Scientist: The target is a CdiI immunity protein domain-containing protein from Bradymonadales: MNSNTERPQSLLDRWADFIRDVARGYTFTIYDYENDLSIRDHLERMFVELNSDSVSALIQQRVEVLDDVYRRVTTFVESPPWKHSRDKSDLSWWWHRVPNKLVGDLAEDLKDL

The starting binder is an antibody Fv: VH: QVQLQQSDAELVKPGASVKISCKASGYISPVELIHWAKQKPEQGLEWIGYIKLSTGKTKYNEKFKGKATLTADKSSSTAYMQLNSLTSEDSAVYFCKRTEPDHWGQGTTLTVSS VL: DIQMTQSPASLSVSVGETVTITCRASENVYIDLAWYQQKQGKSPQLLVYAADNLADGVPSRFSGSGSGTQYSLKINSLQSEDFGSYYCQHYYRSPYTFGGGTRLEIK

Predicted structure:
Amino acid sequence: MNSNTERPQSLLDRWADFIRDVARGYTFTIYDYENDLSIRDHLERMFVELNSDSVSALIQQRVEVLDDVYRRVTTFVESPPWKHSRDKSDLSWWWHRVPNKLVGDLAEDLKDL
Amino acid sequence: QVQLQQSDAELVKPGASVKISCKASGYISPVELIHWAKQKPEQGLEWIGYIKLSTGKTKYNEKFKGKATLTADKSSSTAYMQLNSLTSEDSAVYFCKRTEPDHWGQGTTLTVSS
Amino acid sequence: DIQMTQSPASLSVSVGETVTITCRASENVYIDLAWYQQKQGKSPQLLVYAADNLADGVPSRFSGSGSGTQYSLKINSLQSEDFGSYYCQHYYRSPYTFGGGTRLEIK
Repeated sequence: MNSNTERPQSLLDRWADFIRDVARGYTFTIYDYENDLSIRDHLERMFVELNSDSVSALIQQRVEVLDDVYRRVTTFVESPPWKHSRDKSDLSWWWHRVPNKLVGDLAEDLKDL
Repeated sequence: QVQLQQSDAELVKPGASVKISCKASGYISPVELIHWAKQKPEQGLEWIGYIKLSTGKTKYNEKFKGKATLTADKSSSTAYMQLNSLTSEDSAVYFCKRTEPDHWGQGTTLTVSS
Repeated sequence: DIQMTQSPASLSVSVGETVTITCRASENVYIDLAWYQQKQGKSPQLLVYAADNLADGVPSRFSGSGSGTQYSLKINSLQSEDFGSYYCQHYYRSPYTFGGGTRLEIK
């Protein structure tokens, strides 16, 4: 494994773990959720940097599979509750999603907002 | 701009308890967490735990369970940390801080002396 | 819980030298890592967040790097105002633990 793939693989693993937590019921705080969700922003920037080689294509293919799972375990919202999304008019699609299963600290935080 | 103002330095005897306050002023998010940290002279920072100001919900570093008790008064936007059964090992500067970024209280020096 | 192991505990170096301070996490913290500088008698001040992003106003001689479980803070061309203590902290999942700290002294 070369140095060009180490950071993307780690972030991709985090994206996958986050989606798993969301599917099972994300129990951590809204701060934790926003940190996890922001990893998808980092991956998007890497797609720009990781131009057209076959390693980049495999990484992008895995991200697309995971994104489909995220869409299935979340619901679109027009006005998302995230602090990151405040004052922004062209949010990436993942910032417009909230978990279908609301439990734990995240559920309490969202209710308190 | 949020500011965190901590209570004044304390000089107490072994075996006593002390309650340190951290008052937040300015806008405070309904989901705001106040973290606490301990720093002995010339030693590292240790994370004690946090408290959610609006509900009083806490999370502790296991090392400090039984030693520290975090509480909050939502109406005054004040977090509290009570330290029990004080010994000289509890002598330290105690900081409060918000979850993000560099908003720290000024610190409260606790001296436990016979 | 995720434990942060910071090294070295102290350094004695001269102005103009380059120093590297490291933090190792017991589990992956996925770049949710901050570095703080603390001057004697003051509260900590944020230097770096998200492993490699400089906080506003931090001189470019500071840089952060790392991913996974291994992170570093580098100070190029050390200045006299850089002495003090340095701490890493992860913020991936609570508990948000600190490293043990590095005291940087000018020789």

Where do they meet?

Colleague: On a mostly helical surface, where acidic target residues such as D21, D32 and D109 lie alongside basic R7 and R14 and nonpolar I30 and I39. HC and LC mark the binder's heavy and light chains, and numbering is sequential along each chain. Every structure and binding effect here is predicted, not measured. Each trial is compared with the parent, the best design so far.

Scientist: True or false: HC E100L is predicted to cost the binder some binding.

Colleague: False; predicted binding is about the same. HC E100, in CDR-H3, has no stable contact, and leucine only grazes target Y31 and K83. LC G66 also gains a backbone hydrogen bond to target R7, but the parent stays.

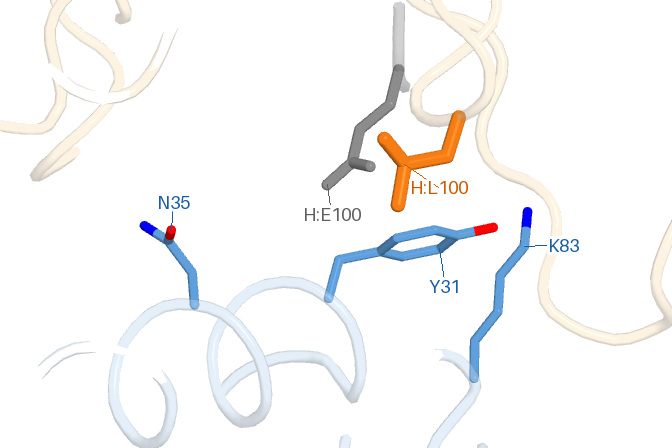
HC E100L near target Y31, N35 and K83, with the old side chain gray, the new one orange and target residues blue. These views use one predicted model apiece and draw its polar contacts as dashes; the text counts only contacts that most of the models share.

Scientist: Is the LC Y91F variant predicted to bind more strongly than the parent?

Colleague: No, more weakly. The CDR-L3 tyrosine packs against target N35, whereas phenylalanine hardly reaches it. The hydroxyl may suit that polar neighbor or help seat the ring. LC D32 gains packing on target R14, apparently too little to compensate.

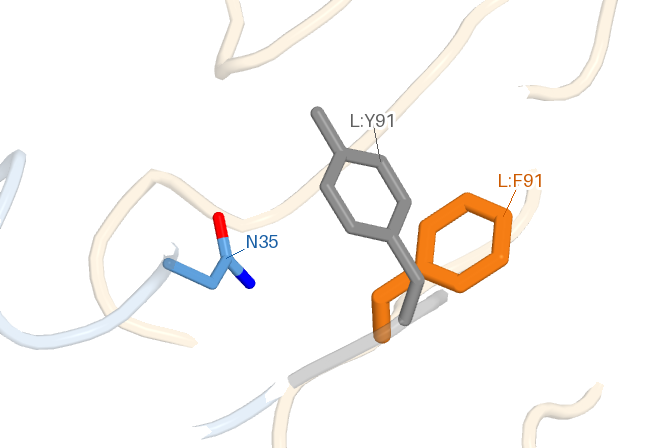
LC Y91F beside target N35.

Scientist: Is the binder predicted to improve with LC R93Y?

Colleague: It appears not; binding worsens sharply. This CDR-L3 arginine forms salt bridges with target D21 and D36 and rests against F28. With tyrosine, the complex cannot be placed reliably. A neutral ring is probably a poor substitute for a positive charge among those carboxylates.

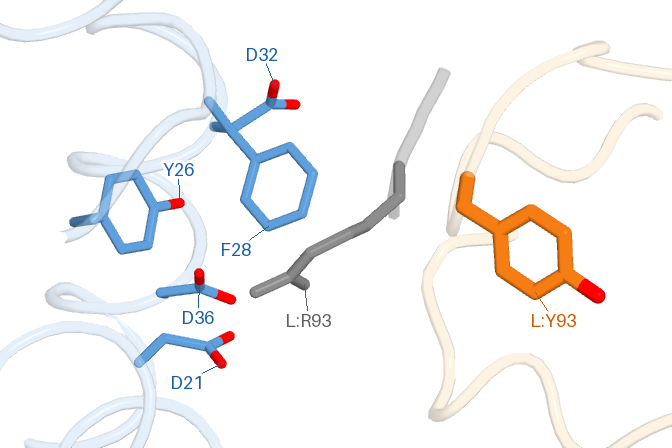
LC R93Y overlaid on the parent's pose, near target D21, F28 and D36.

Scientist: What happens to predicted binding with HC P30T + LC V29I + LC R93Y?

Colleague: It likely falls a long way, and no dependable pose emerges. In the parent, HC P30 brushes target D112 and L113, and LC V29 brushes R14. Since LC R93Y is so damaging alone, this says little about its companions.

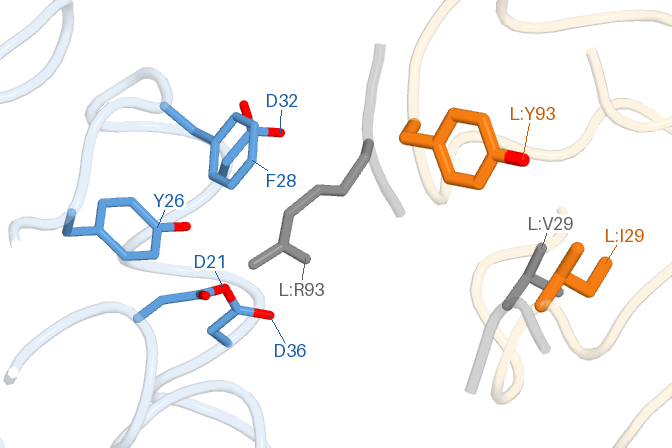
LC R93Y and LC V29I overlaid on the parent's pose, with target D21, F28 and D36.

Scientist: True or false: HC P30V would give up some predicted binding.

Colleague: True, the prediction is weaker. Yet valine packs against target D112 and L113, which proline only skims, so the contacts don't explain the loss. Proline's rigidity may help shape CDR-H1.

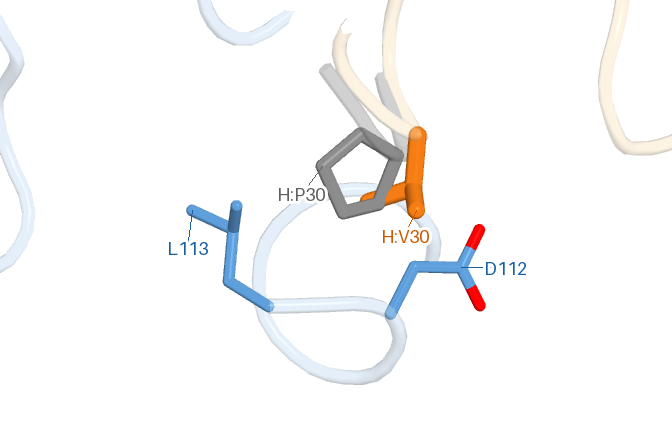
HC P30V beside target D112 and L113.

Scientist: Is HC V31T + HC I34M + LC Y96E a stronger predicted binder than the parent?

Colleague: No, far weaker, and the pose moves. HC V31 nestles against target I30, Y31, D109 and L113; the more polar threonine keeps only I30 and D109. LC Y96 hydrogen-bonds to target D32, but glutamate loses that bond and may be repelled. HC position 34 makes no lasting contact either way. HC L33 also leaves target Y31, and LC N28 and Y30 leave target S10. No single substitution can be blamed.

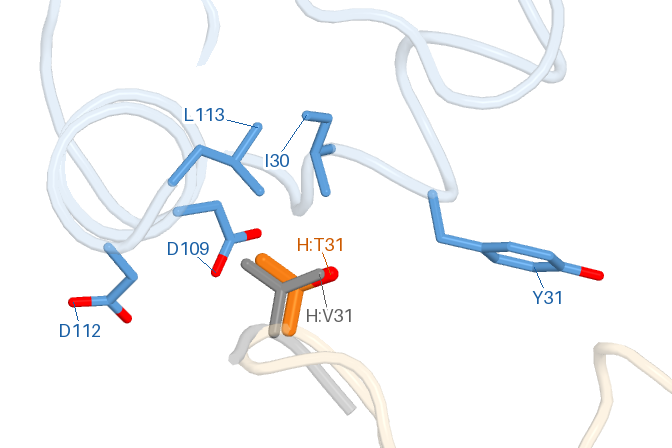
HC V31T among target I30, Y31, D109 and L113.

Scientist: Does HC Y50H improve the binder in the predictions?

Colleague: It appears not; little changes. The CDR-H2 tyrosine lies at the edge of contact with target T29 and D105, and histidine engages nothing consistently. There seems little to lose here, and the parent stays.

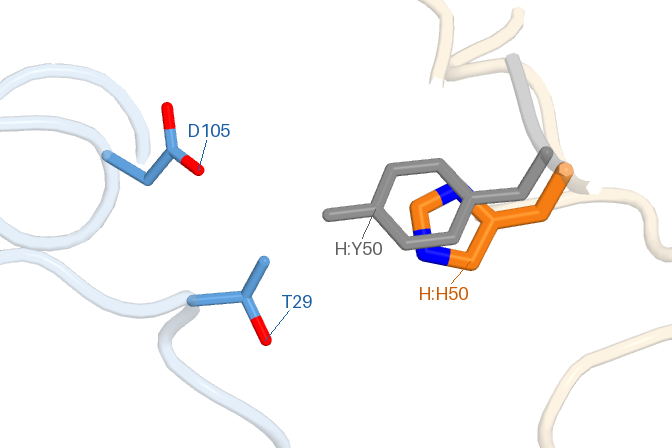
HC Y50H near target T29 and D105.

Scientist: What is expected of binding with HC V31S + HC L33E + LC A50G?

Colleague: It likely drops steeply, with no trustworthy pose. HC V31 and L33 both pack on target Y31, while LC A50 has no regular partner. A small polar serine and a charged glutamate plausibly spoil that hydrophobic packing, though their effects can't be separated.

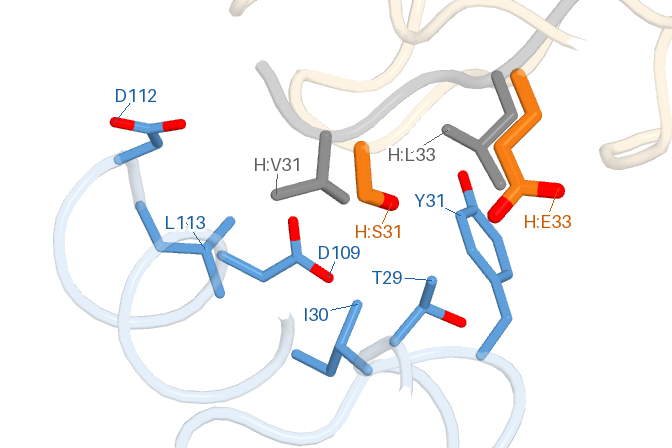
HC V31S and HC L33E overlaid on the parent's pose, near target I30, Y31 and L113.

Scientist: True or false: HC T55S + HC E100L + LC D52G is predicted to lose binding.

Colleague: False; it gains predicted binding and becomes the parent. HC L100 now packs on target Y31 and K83, and makes a backbone hydrogen bond to K83. HC T55S gives up a faint touch on target D112, and LC D52G removes a salt bridge with target R7. Even LC R93 loses its hold on target D21, F28 and D36.

Scientist: So is the leucine responsible?

Colleague: Not by itself, since it makes no clear difference alone. The other substitutions may let it settle closer, but the gain belongs to the combination.

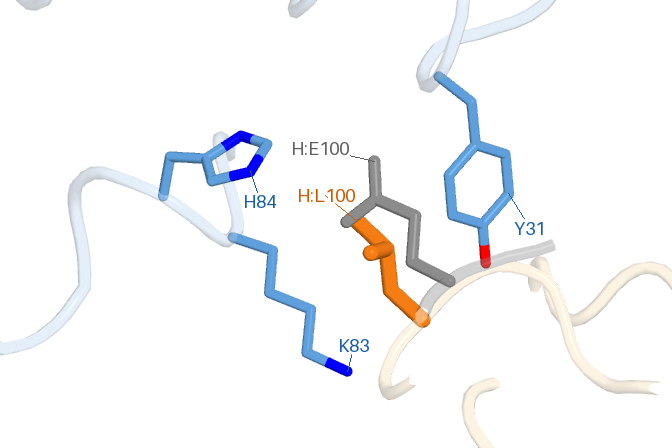
HC E100L near target Y31, K83 and H84, with the earlier binder overlaid on the variant's pose.

Scientist: Is HC P30T + HC T99E + LC N53K modelled as stronger than this parent?

Colleague: No, much weaker, and its placement is uncertain. In the parent, HC P30 packs on target D112 and L113, HC T99 lies against target Y31, and LC N53 has no settled contact. Losing the proline or crowding a charge against the aromatic ring could each hurt, but this trial doesn't distinguish the causes.

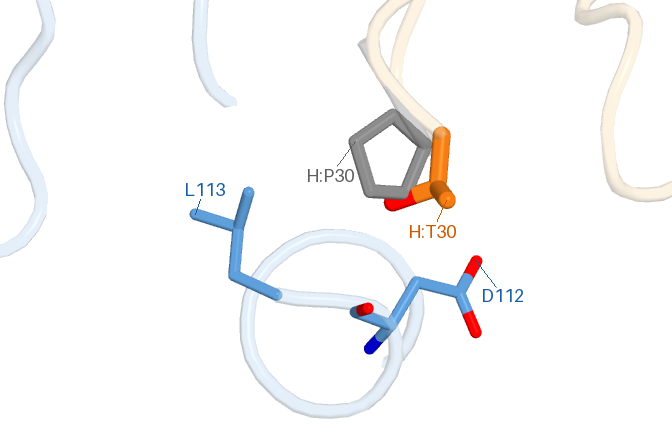
HC P30T overlaid on the parent's pose, beside target D112 and L113.

Scientist: Is the binder predicted to improve with LC N53K alone?

Colleague: It appears so, by a large margin, and this becomes the parent. Where asparagine has no partner, the CDR-L2 lysine packs on target H42 and D87 and forms a salt bridge with D87. That seems to outweigh the like charge of nearby target R45. HC V31 gains packing on target H84, HC L100 on H84 and S85, and HC R98 no longer sits close to the similarly charged target K83. The lysine may anchor this target loop. The previous trial's loss therefore points to its HC substitutions.

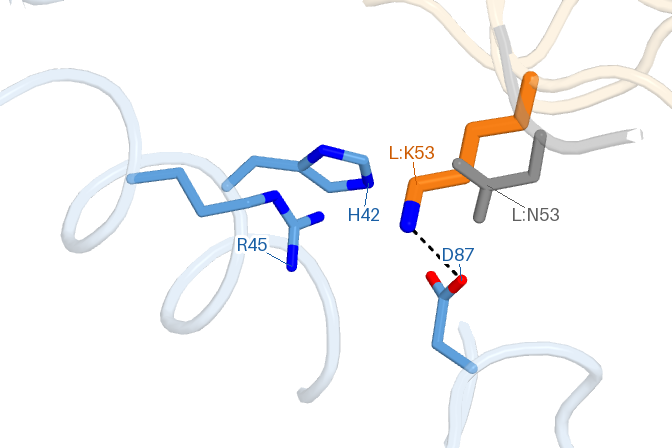
LC N53K among target H42, R45 and D87.

Scientist: What happens to predicted binding in the LC I31T variant?

Colleague: It likely goes down a great deal. The CDR-L1 isoleucine fits against target L11, I39 and H42, while threonine retains just a glancing contact with H42. Framework LC S67 also loses target R7. Threonine is probably too small and polar for this largely hydrophobic patch.

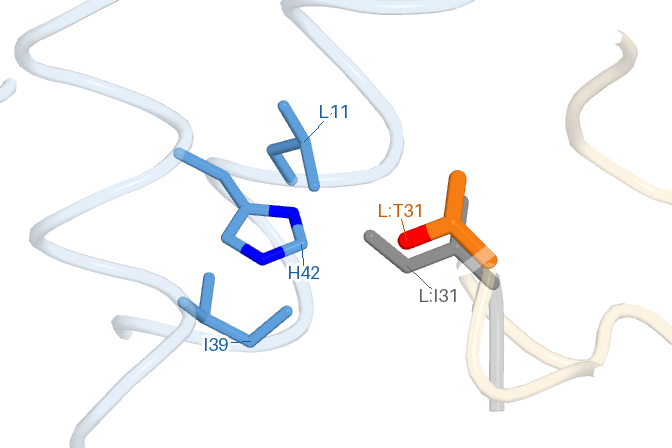
LC I31T among target L11, I39 and H42.

Scientist: True or false: LC Y30E would cost predicted binding.

Colleague: True, a large loss is predicted, leaving no reliable pose. The CDR-L1 tyrosine packs on target S10 and R14, with a backbone hydrogen bond to R14. Glutamate might seem a good match for arginine, but it lacks the ring's broad surface and could be repelled by target D17.

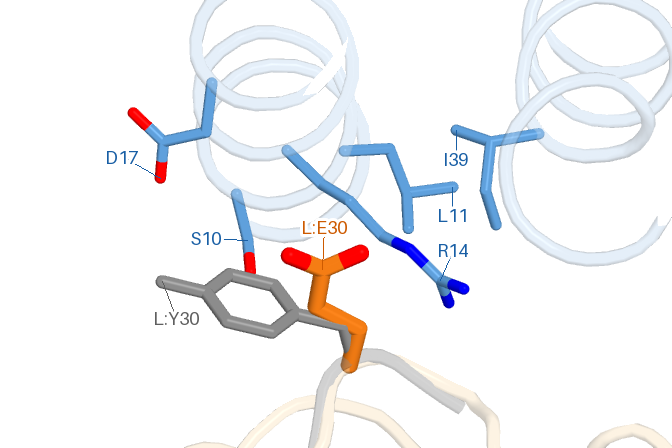
LC Y30E overlaid on the parent's pose, near target S10, R14 and D17.

Scientist: Is the LC Y30D variant predicted to be stronger than the parent?

Colleague: No, far weaker, again without a convincing pose. Aspartate carries the same charge on a shorter side chain. Together, these trials suggest that an acid of either length cannot replace the ring's packing on target S10 and R14.

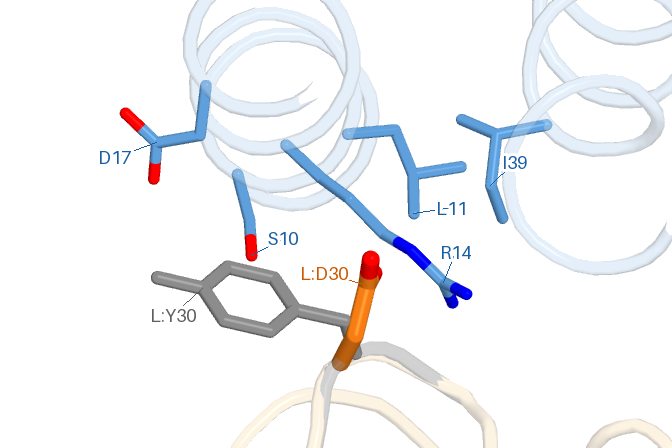
LC Y30D overlaid on the parent's pose, near target S10, R14 and D17.

Scientist: Does HC V31I + HC T99E + LC G52D improve predicted binding?

Colleague: It appears not; binding worsens greatly and the pose is unresolved. Isoleucine adds bulk where valine already fits target I30, Y31, H84, D109 and L113. Glutamate replaces the threonine against target Y31, and aspartate returns where LC G52 makes no firm contact. HC T99E has now featured in two large losses, which makes it suspect, though neither isolates it.

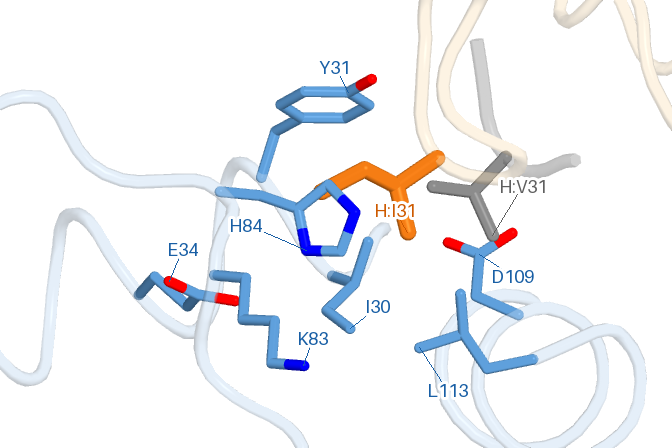
HC V31I overlaid on the parent's pose, among target I30, Y31, H84, D109 and L113.

Scientist: What do the predictions say about binding with LC N28V?

Colleague: It likely goes down. The CDR-L1 asparagine hydrogen-bonds to target S10, which valine's side chain cannot do. Farther away, HC L100 loses packing on target S85 and LC K53 on target D87, so that bond may help position the whole Fv.

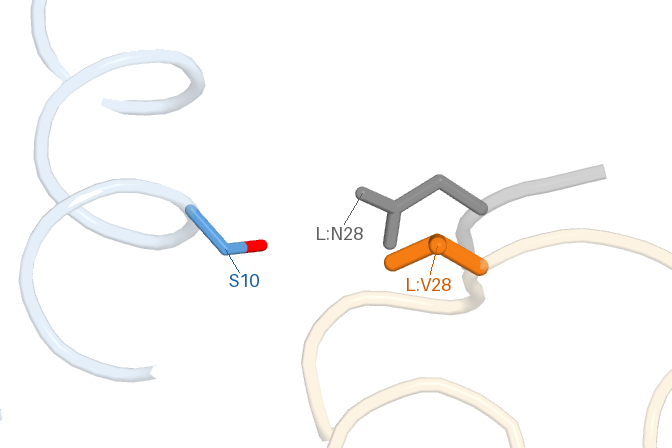
LC N28V beside target S10.

Scientist: True or false: LC Y91W is expected to lose binding.

Colleague: True, the predicted loss is large. Tryptophan makes only marginal contact with target N35, where tyrosine packs. HC V31, K57 and L100 also lose packing on target H84, D105 and S85, respectively. The larger ring may disturb the fit. With phenylalanine also weaker, both tyrosine's size and its hydroxyl seem to matter.

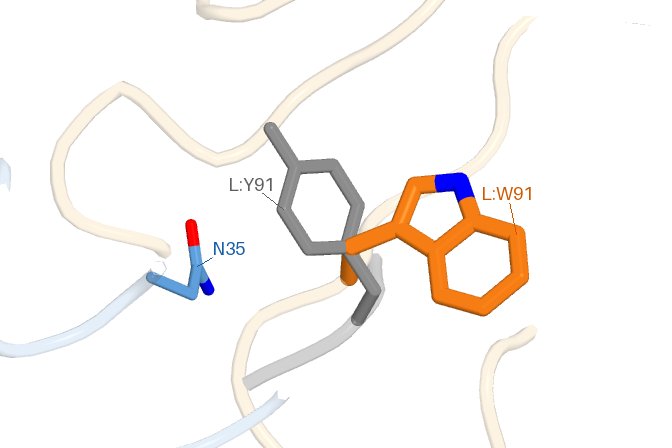
LC Y91W beside target N35.

Scientist: Which design is best overall?

Colleague: The one carrying HC T55S + HC E100L + LC D52G + LC N53K. It is predicted to bind far better than the start, with a confidently modelled interface: VH: QVQLQQSDAELVKPGASVKISCKASGYISPVELIHWAKQKPEQGLEWIGYIKLSSGKTKYNEKFKGKATLTADKSSSTAYMQLNSLTSEDSAVYFCKRTLPDHWGQGTTLTVSS VL: DIQMTQSPASLSVSVGETVTITCRASENVYIDLAWYQQKQGKSPQLLVYAAGKLADGVPSRFSGSGSGTQYSLKINSLQSEDFGSYYCQHYYRSPYTFGGGTRLEIK

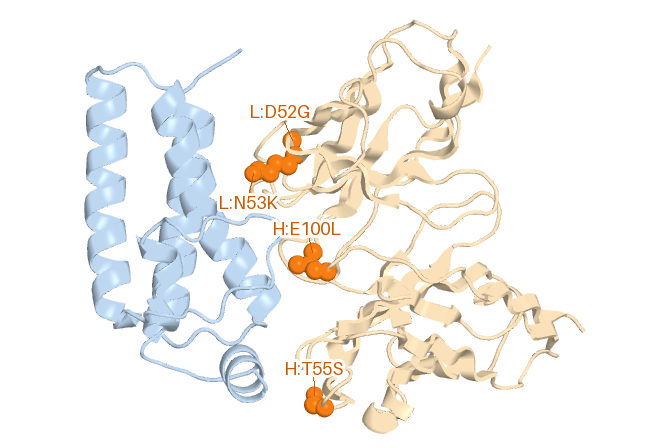
The final complex, with the target pale blue, the binder pale orange and side chains that differ from the start as orange spheres.

Scientist: So what does this target want from a binder?

Colleague: The predictions favor hydrophobic packing flanked by well-placed charges. On the light chain, they favor isoleucine at 31 against target L11 and I39, tyrosines at 30 and 91 against target R14 and N35, and asparagine at 28 to hydrogen-bond with target S10. Lysine at LC 53 pairs with target D87 and gives the clearest single gain, while arginine at LC 93 meets target D21.

On the heavy chain, proline is preferred to valine at 30. HC V31, L33, T99 and L100 gather around target Y31, although the evidence for them comes from contacts and combined substitutions. Salt bridges from HC K52 to target D109 and D112, HC K57 to target D105 and E108, and LC D32 to target R14 appear at both start and finish, but go untested.

The predictions argue against acids at LC 30, a small polar residue at LC 31, valine at LC 28, other rings at LC 91 and tyrosine at LC 93. More tentatively, they discourage acids beside target Y31 or D32.